A binder for this site on the 50S ribosomal protein L18 of Trebouxiophyceae must solve a problem of mixed chemistry. Hydrophobic side chains lie among charged and polar groups on a surface of helices and loops, and covering the former means supplying partners for the latter as they lose their water.

Target sequence: MASVAQAGLKELQLKLFISNKYAYAQIVRASDGNILAAASTIEKGARDGLIGSAVDKSACSRVGELLAERAVGAGIDGVSWQRKQGQRYHGRVASLITSMQKSGLTLV

Starting antibody Fv: VH: QVQLVESGGGVVQPGRSLRLSCASSGFTVSDYQMHWVRQPPGKGLEWVAFIFRLTGDAYYSDSVKGRFTISRDNSKNTVYLQMNSLRAEDTALYYCARNGPSGETRSYMLYWGQGTLVTVSS VL: EIVLTQSPSSLSASVQDRVTITCRASQVISIQLAWFQQKPGKAPKLLIYAADKLQSGVPSRFRGSGSGTDFTLTISSLQPEDFATYYCQQSLIVPRTFGGGTKVDIK

Predicted starting complex, target first:
């Protein structure tokens, strides 16, 4: 009945893998390593709607949208993102995260 | 028409408790992230807490974590802020706020109530 | 936590002046910034979201700009109803944080 503790919300971790060819995002539960939702630019649905390269800002925005749609459908409201060495919050990463948040998934 | 009306403010002594209500109309509270934001007299805005729409999970600022609880009652379309162990620094006008409906406004506090004043003094 | 530093904390201006207010974030927040207007005794009103997008019903003399860490609110021709306090607010991550505010007074 009481809401989940703040630390419990951080158990759901956003992992981003963005290369010069593909973008892949997943939500992982830290306690058991299970992948609860995922999306990528190489999926048929994501690729069919793309204009330009598979990893441009538009492609990453689509990945964010798909990930959030799947996460929300699974009852997930928010995720924590542990930024990896070398990842910056701009460009393609920012496009993915912005689109994710527009679609209802919050960073905690 | 979206409307938020806060109530339950008043004067209380330090260490006491108070519950604020945000009576909402024109939308269903469980469809949106709902926030509490406070403003000490003559000072700036400080975010306090929010409640997620899907899970009902709550998140708090460090200044209130462990003492305040945000909750909602969907049958009354109302959000609450239970404030325990009140301190002088909790004196503020408390606003209830709702995020925008969709798209680019979804992450921003678009609708606000009028606020309810809480004064914590000996 | 992301700290927002507004400058100036206050200013005086005349009707039809151009007013510029800045907000600097302690971390990169890309475009996840909003501007609010607050008049005495009233709740904050959303003016600008996503750094540069004008909320419905807000006059076009208000303009937001910036990305990353440095953001600006500009009022191109100040009107009597614009004398208020302005706050920036980051919407990238919880906890949400506000700038300290900029009070715009009549000269």
């Amino acid at each position: 009945m009481a809401s989940v503790a703040q630390a419990g919300l951080k158990e759901l971790q956003l992992k981003l893998f963005i290369s010069n060819k593909y973008a892949y995002a997943q939500i992982v539960r830290a306690s058991d390593g299970n992948i609860l939702a995922a999306a990528s630019t190489i999926e048929k649905g994501a690729r069919d709607g793309l204009i330009g390269s598979a990893v441009d800002k538009s492609a990453c925005s689509r990945v964010g949208e798909l990930l959030a749609e799947r996460a929300v459908g699974a009852g997930i409201d928010g995720v924590s993102w542990q930024r990896k060495q070398g990842q910056r919050y701009h460009g393609r990463v920012a496009s993915l995260i912005t689109s994710m948040q527009k679609s209802g998934l919050t960073l905690v | 028409q979206v409307q938020l009306v806060e109530s339950g403010g008043g004067v209380v002594q330090p260490g006491r408790s108070l519950r604020l209500s945000c009576a909402s109309s024109g939308f269903t509270v469980s469809d949106y992230q709902m926030h509490w934001v406070r403003q000490p007299p003559g000072k700036g805005l400080e975010w306090v807490a929010f409640i997620f729409r899907l899970t009902g999970d709550a998140y708090y600022s460090d200044s209130v974590k462990g003492r305040f609880t945000i909750s909602r009652d969907n049958s009354k379309n109302t959000v609450y802020l239970q404030m325990n162990s009140l301190r002088a620094e909790d004196t503020a006008l408390y606003y209830c706020a709702r995020n925008g409906p969709s798209g680019e406004t979804r992450s921003y506090m678009l609708y606000w109530g009028q606020g309810t004043l809480v004064t914590v003094s000996s | 936590e992301i700290v927002l530093t507004q400058s100036p904390s206050s200013l005086s201006a005349s009707v039809q002046d151009r007013v510029t207010i800045t907000c600097r974030a302690s971390q990169v927040i890309s475009i996840q910034l909003a501007w609010f207007q607050q008049k005495p005794g009233k709740a904050p009103k959303l003016l600008i979201y996503a750094a540069d997008k004008l909320q419905s019903g807000v006059p076009s003399r208000f303009r937001g700009s910036g990305s990353g860490t440095d953001f600006t609110l500009t009022i191109s021709s100040l009107q009597p109803e614009d004398f208020a306090t302005y706050y920036c607010q980051q919407s990238l991550i919880v906890p949400r944080t506000f700038g300290g505010g900029t009070k715009v007074d009549i000269k």

Numbering is sequential along each chain, and antibody residues are marked VH or VL. At the start, CDR-H2 meets the target loop around Asp77, CDR-H3 reaches the helix bearing Lys102, and the VL loops cover Tyr89, Thr98, Gln101, Leu107 and Val108. Each mutant is made from, and compared with, the best design so far, called the incumbent. All structures and binding effects are computed, and only experiments could confirm them.

## Mutant 1: VH position 54

VH Leu54→Lys, in CDR-H2, is expected to reduce affinity greatly. The leucine rests against target Val72, Gly75 and Asp77, and its backbone hydrogen-bonds to Asp77. Lysine might seem a natural partner for that aspartate, but the mutant yields no reliable model of the complex. A plausible reading is that the position needs a nonpolar side chain beside target Val72.

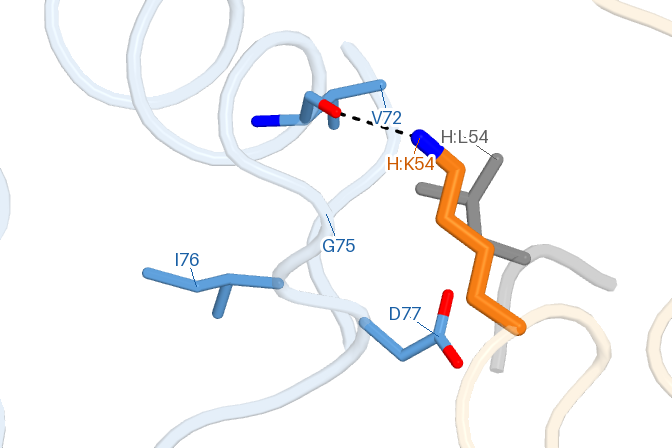
VH Leu54→Lys beside target Val72, Gly75 and Asp77, with the old side chain in gray, the new one in orange and target residues in blue. Each close-up shows one of several predicted models, with close polar atoms joined by dashes; some don't hold up in repeat predictions, and the text doesn't count them.

## Mutant 2: VH position 55

With VH Thr55→Ser, predicted affinity increases. Serine keeps both the backbone and side-chain hydrogen bonds to target Asp77 while giving up threonine's packing against it. Elsewhere, VL Gln32 loses its hydrogen bond to target Gln101. The hydroxyl appears to be the useful group, although these contacts do not explain the gain. This mutant becomes the incumbent.

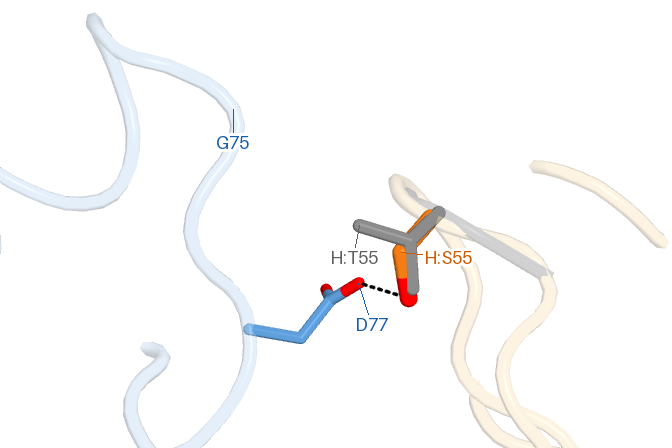
VH Thr55→Ser near target Gly75 and Asp77.

## Mutant 3: VH 59 and 107, VL 29 and 91

Combining VH Tyr59→Arg, VH Ser107→Arg, VL Ile29→Lys and VL Ser91→Arg sharply decreases predicted affinity. In the incumbent, the tyrosine lies against target Leu9 and Val108, both serines graze Gln101, and the isoleucine grazes Tyr89. The mutant cannot be placed with confidence. Long cationic side chains may crowd the interface, but no single mutation can be blamed.

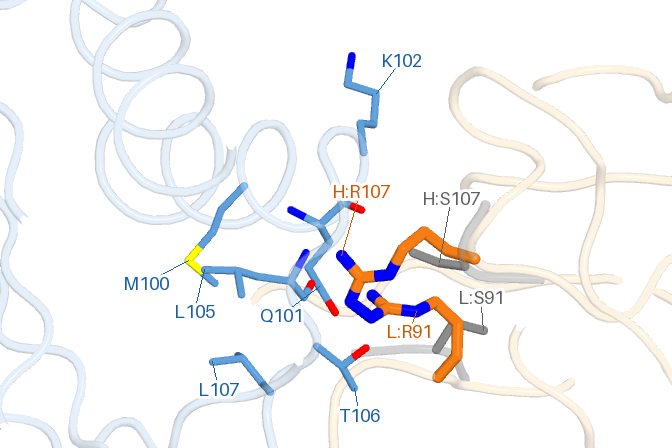
VH Ser107→Arg and VL Ser91→Arg, laid onto the incumbent's pose near target Gln101, Lys102 and Leu107.

## Mutant 4: VL position 32

VL Gln32→Leu, in CDR-L1, brings a large decrease in predicted affinity. Glutamine hydrogen-bonds to target Thr98, whereas leucine can only lean against it, and the antibody shifts on the target. In this incumbent, the polar contact may help hold the binding orientation.

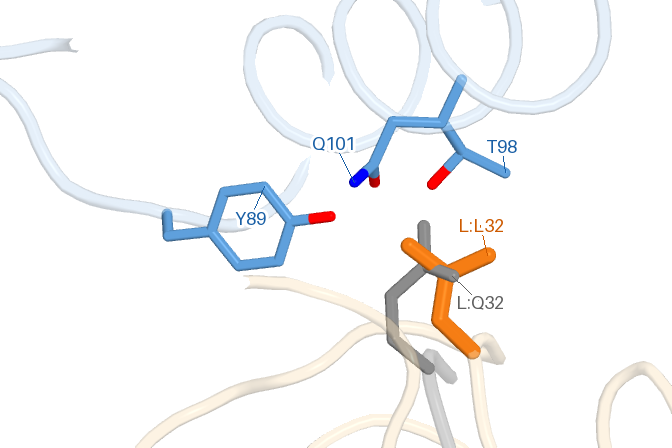
VL Gln32→Leu among target Tyr89, Thr98 and Gln101.

## Mutant 5: VH position 50

Adding a hydroxyl through VH Phe50→Tyr is expected to reduce affinity severely. Either ring makes only marginal contact with target Thr106, yet the binding orientation changes. Direct contacts do not account for the loss; the phenylalanine may instead support the shape of CDR-H2.

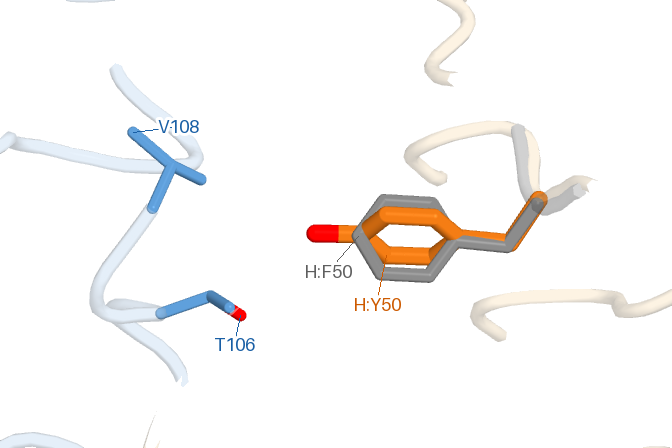
VH Phe50→Tyr near target Thr106 and Val108.

## Mutant 6: VH position 54

For VH Leu54→Ser, predicted affinity decreases. Leucine's packing against target Val72, Gly75 and Asp77 disappears along with its backbone hydrogen bond, leaving only a faint contact with Asp77. A hydrophobic side chain here probably both covers the target and holds the backbone where it can bond.

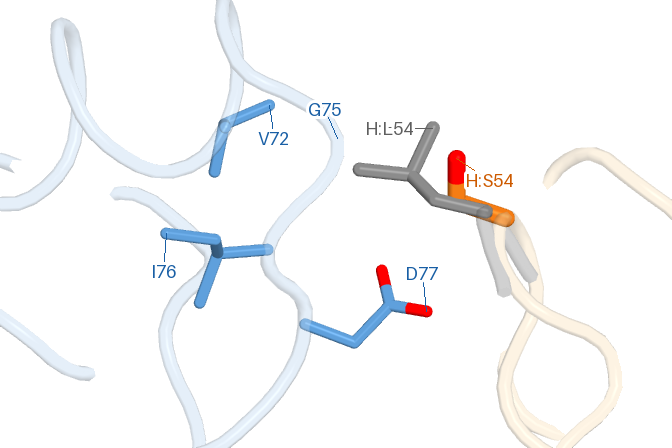
VH Leu54→Ser beside target Val72, Gly75 and Asp77.

## Mutant 7: VH 50, 55, 56 and 59

VH Phe50→Trp, Ser55→Asn, Gly56→Ala and Tyr59→Arg, all in CDR-H2, are together expected to reduce affinity greatly. No dependable binding geometry emerges. The mutations replace the hydroxyl bonded to target Asp77 and the ring covering target Leu9 and Val108, while enlarging two residues at the edge of contact. Any of these could disturb the loop's fit.

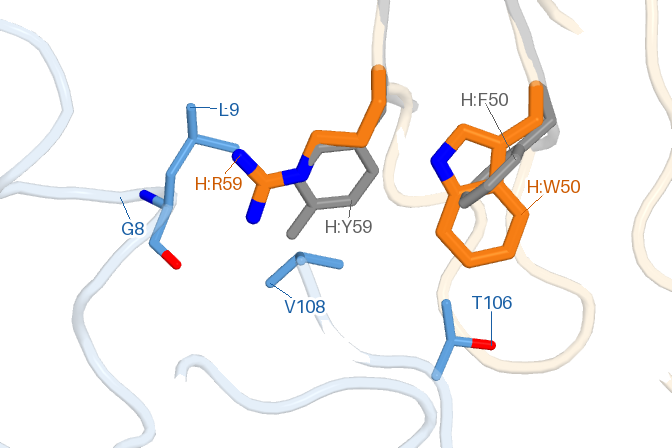
VH Tyr59→Arg and Phe50→Trp, laid onto the incumbent's pose near target Leu9, Thr106 and Val108.

## Mutant 8: VH 52, 103 and 106, VL 92

When VH Phe52→Trp, VH Gly103→Ala, VH Arg106→Tyr and VL Leu92→Gln are combined, predicted affinity decreases steeply. The incumbent's phenylalanine spans target Asp77, Gly78, Thr106 and Val108, and its leucine contacts target Tyr89 and Leu107. The arginine hydrogen-bonds to the backbone of target Lys102, a residue the glycine just reaches. Added bulk and lost hydrophobic contact are both possible causes, but without a trustworthy model of the complex they remain conjecture.

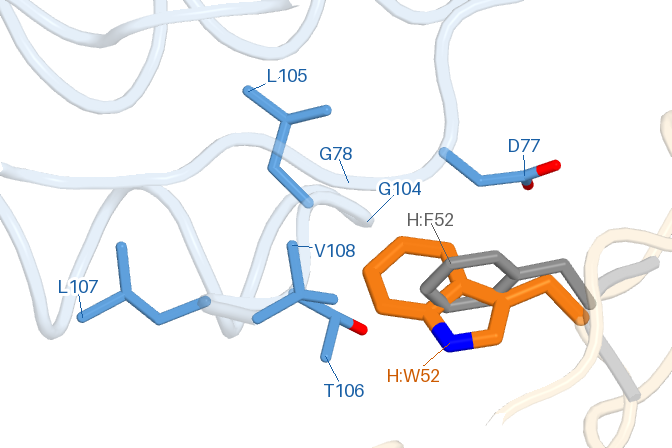
VH Phe52→Trp, laid onto the incumbent's pose near target Asp77, Gly78, Thr106 and Val108.

## Mutant 9: VH position 50

VH Phe50→Thr is expected to reduce affinity drastically, and the antibody has no well-defined placement. The phenylalanine only brushes target Thr106, so its importance is probably indirect. Since both tyrosine and the smaller threonine fare poorly, a nonpolar ring may be needed to organize the binding surface.

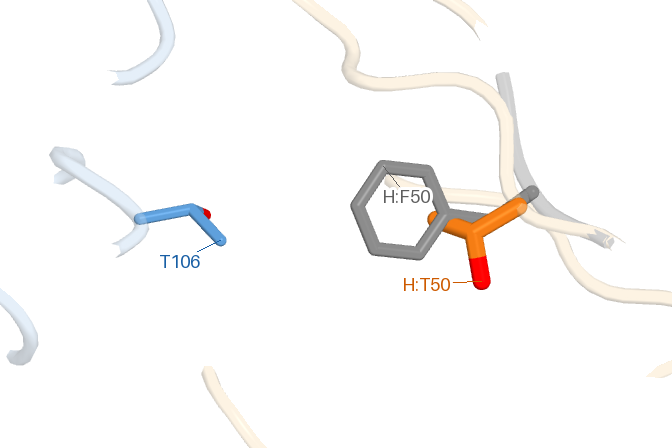
VH Phe50→Thr, laid onto the incumbent's pose beside target Thr106.

## Mutant 10: VH position 54

VH Leu54→Ile leaves predicted affinity essentially unchanged. Isoleucine reproduces the packing against target Val72, Gly75 and Asp77 and retains the backbone hydrogen bond. Taken with lysine and serine, this suggests that hydrophobic bulk matters more than where the chain branches. The incumbent keeps its leucine.

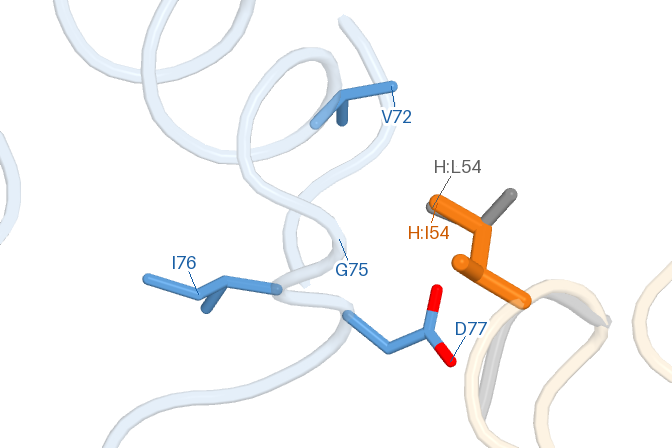
VH Leu54→Ile beside target Val72, Gly75 and Asp77.

## Mutant 11: VL position 31

VL Ile31→Asp, in CDR-L1, is expected to enhance affinity. Isoleucine sits against target Thr98, which aspartate hardly reaches, so packing does not explain the improvement. The negative charge may suit a helix that presents target Lys102 one turn away. The mutation is carried forward with VH Ser55.

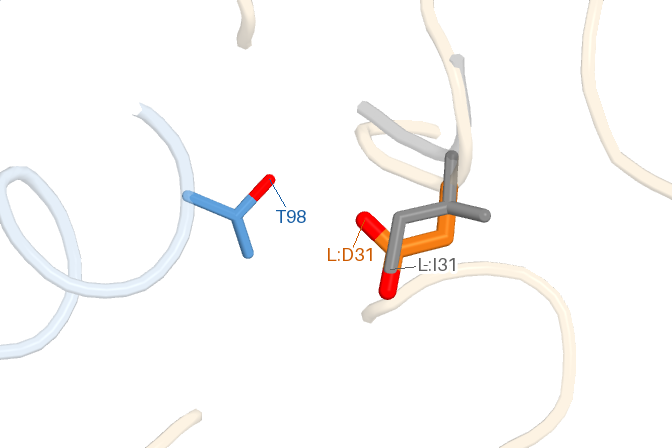
VL Ile31→Asp beside target Thr98.

## Mutant 12: VH 33 and 103, VL 29 and 93

With VH Gln33→Tyr, VH Gly103→Asp, VL Ile29→His and VL Ile93→Met, predicted affinity decreases greatly. The first three positions originally make light contact with target Thr106, Lys102 and Tyr89, respectively, while VL Ile93 fits against Leu107 and Val108. The mutant gives no convincing complex. Light contact need not mean room for a larger residue, although the individual effects cannot be separated here.

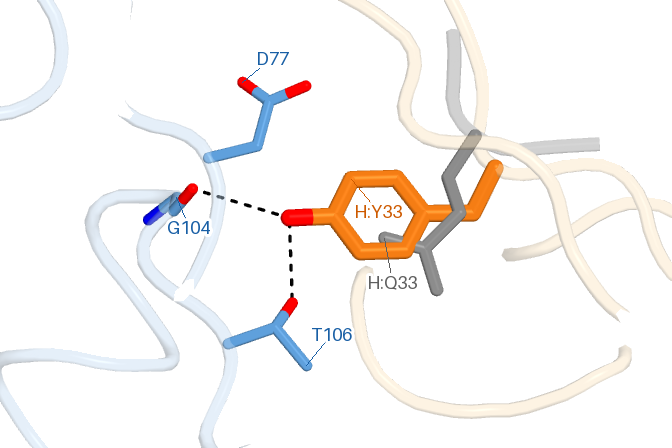
VH Gln33→Tyr near target Asp77, Gly104 and Thr106.

## Mutant 13: VL position 93

VL Ile93→Thr, in CDR-L3, is expected to reduce affinity. Isoleucine covers target Leu107 and Val108, but the smaller, more polar threonine makes no persistent contact. Backbone hydrogen bonds from VL Leu92 to target Gln101 and from VL Val94 to target Leu107 also vanish, as does the packing of VH Arg106 against target Ser103. The isoleucine thus appears to anchor its loop and support contacts beyond its own.

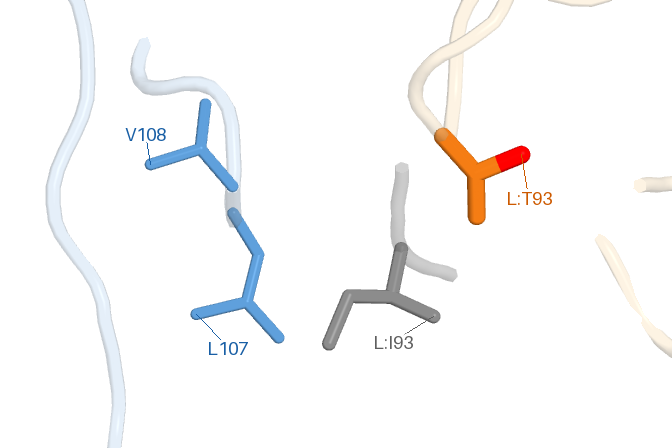
VL Ile93→Thr beside target Leu107 and Val108.

## Mutant 14: VH 52 and 107, VL 32 and 91

When VH Phe52→Leu, VH Ser107→Leu, VL Gln32→Leu and VL Ser91→Ala are combined, predicted affinity increases. VH Leu52 keeps contact with target Asp77 and Thr106 but releases Gly78 and Val108. In CDR-H3, VH Leu107 lies along target Gln101 and Lys102, whose methylene groups offer nonpolar surface, where serine only skimmed Gln101. VL Leu32 settles against target Thr98, and VL Ala91 remains at the fringe of Gln101.

Elsewhere, hydrogen bonds form from the VH Arg53 backbone to target Asp77 and from VL Ser30 to target Tyr89 and Thr98. VH Arg106 loses its bond to the target Lys102 backbone, and VL Leu92 and Ile93 lose their packing against target Leu107 and Val108, respectively.

VL Gln32→Leu was strongly unfavorable alone in mutant 4. In the present incumbent, however, the glutamine already lacks its hydrogen bond to target Thr98, so replacing it may cost less; the accompanying mutations may also compensate. All four pass into the new incumbent, and none can be credited individually.

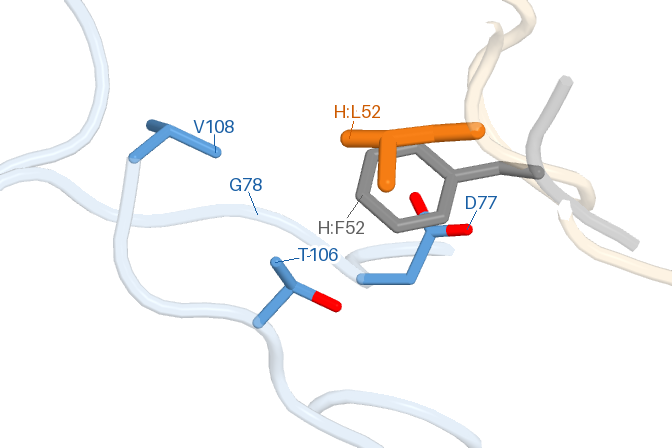
VH Phe52→Leu among target Asp77, Gly78, Thr106 and Val108.

## Mutant 15: VH 106, VL 29, 32 and 92

VH Arg106→Ser, VL Ile29→Asn, VL Leu32→Pro and VL Leu92→Ile are jointly expected to reduce affinity greatly. The serine gives up packing against target Ser103, and the proline only glances off Tyr89 and Thr98. Contacts at VL positions 29 and 92 are preserved. VH Glu104 also loses its packing against target Lys102, and VL Ser30 its hydrogen bond to Thr98. Proline may distort CDR-L1, or removing arginine may loosen CDR-H3.

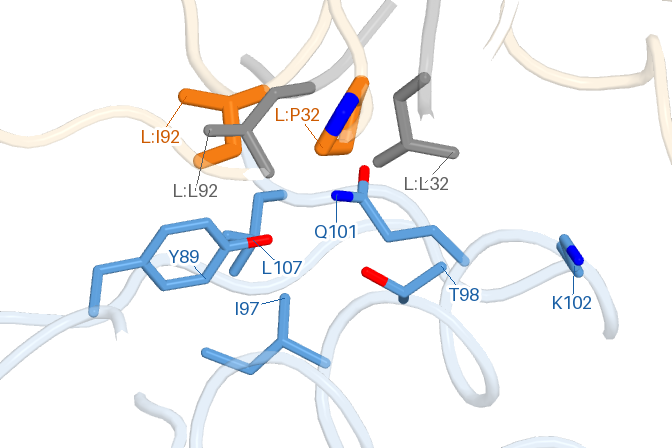
VL Leu92→Ile and Leu32→Pro near target Tyr89, Thr98 and Gln101.

## Mutant 16: VL position 29

After VL Ile29→Leu, predicted affinity stays about the same. Both isomers make only slight contact with target Tyr89. VH Arg106 regains its hydrogen bond to the target Lys102 backbone without evident benefit, and the incumbent stands.

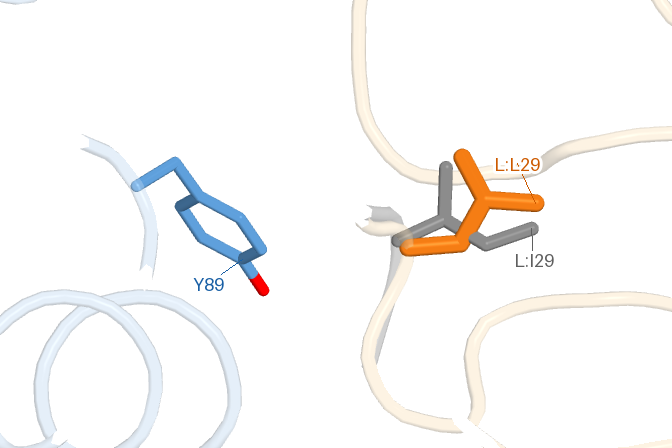
VL Ile29→Leu beside target Tyr89.

## The resulting design

Mutant 14 is the best design overall, with predicted affinity far above that of the start and a confidently modelled interface. It carries VH Phe52→Leu, Thr55→Ser and Ser107→Leu, together with VL Ile31→Asp, Gln32→Leu and Ser91→Ala.

Final sequence: VH: QVQLVESGGGVVQPGRSLRLSCASSGFTVSDYQMHWVRQPPGKGLEWVAFILRLSGDAYYSDSVKGRFTISRDNSKNTVYLQMNSLRAEDTALYYCARNGPSGETRLYMLYWGQGTLVTVSS VL: EIVLTQSPSSLSASVQDRVTITCRASQVISDLLAWFQQKPGKAPKLLIYAADKLQSGVPSRFRGSGSGTDFTLTISSLQPEDFATYYCQQALIVPRTFGGGTKVDIK

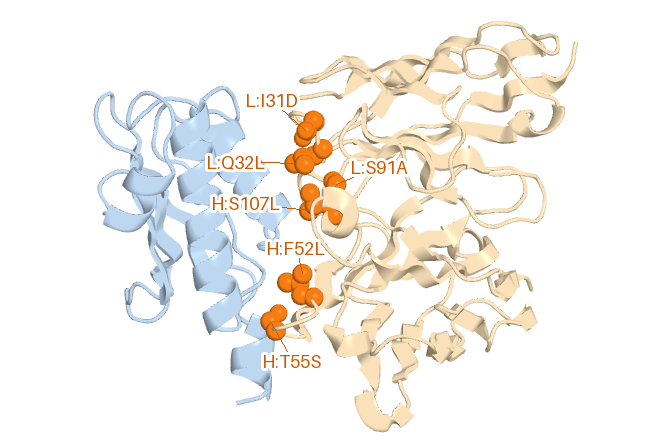
The final complex, with the target in pale blue, the antibody in pale orange and side chains that differ from the start as orange spheres.

Around target Asp77, the predictions favor hydrogen bonds supported by hydrophobic packing: a small hydroxyl side chain at VH 55, backbone bonds from VH 53 to 55, and leucine or isoleucine at VH 54 against target Val72. At target Lys102 they favor acidic partners, since both VH Glu104 and VL Asp31 form salt bridges with it in the final model. Leucines at VH 52, VH 107 and VL 32 cover nearby target surface, though they are supported only as part of a combination. Hydrophobic residues at VL 92 to 94, with VH Tyr59, cover target Tyr89, Leu107 and Val108, while VL Ser30 and VH Gln33 supply hydrogen bonds to target hydroxyl-bearing residues.

The predictions argue against lysine or serine at VH 54, threonine at VL 93, and replacing VH Phe50 despite its scant contact. They also disfavor the tested combinations that bring several bulky or charged residues into the interface at once.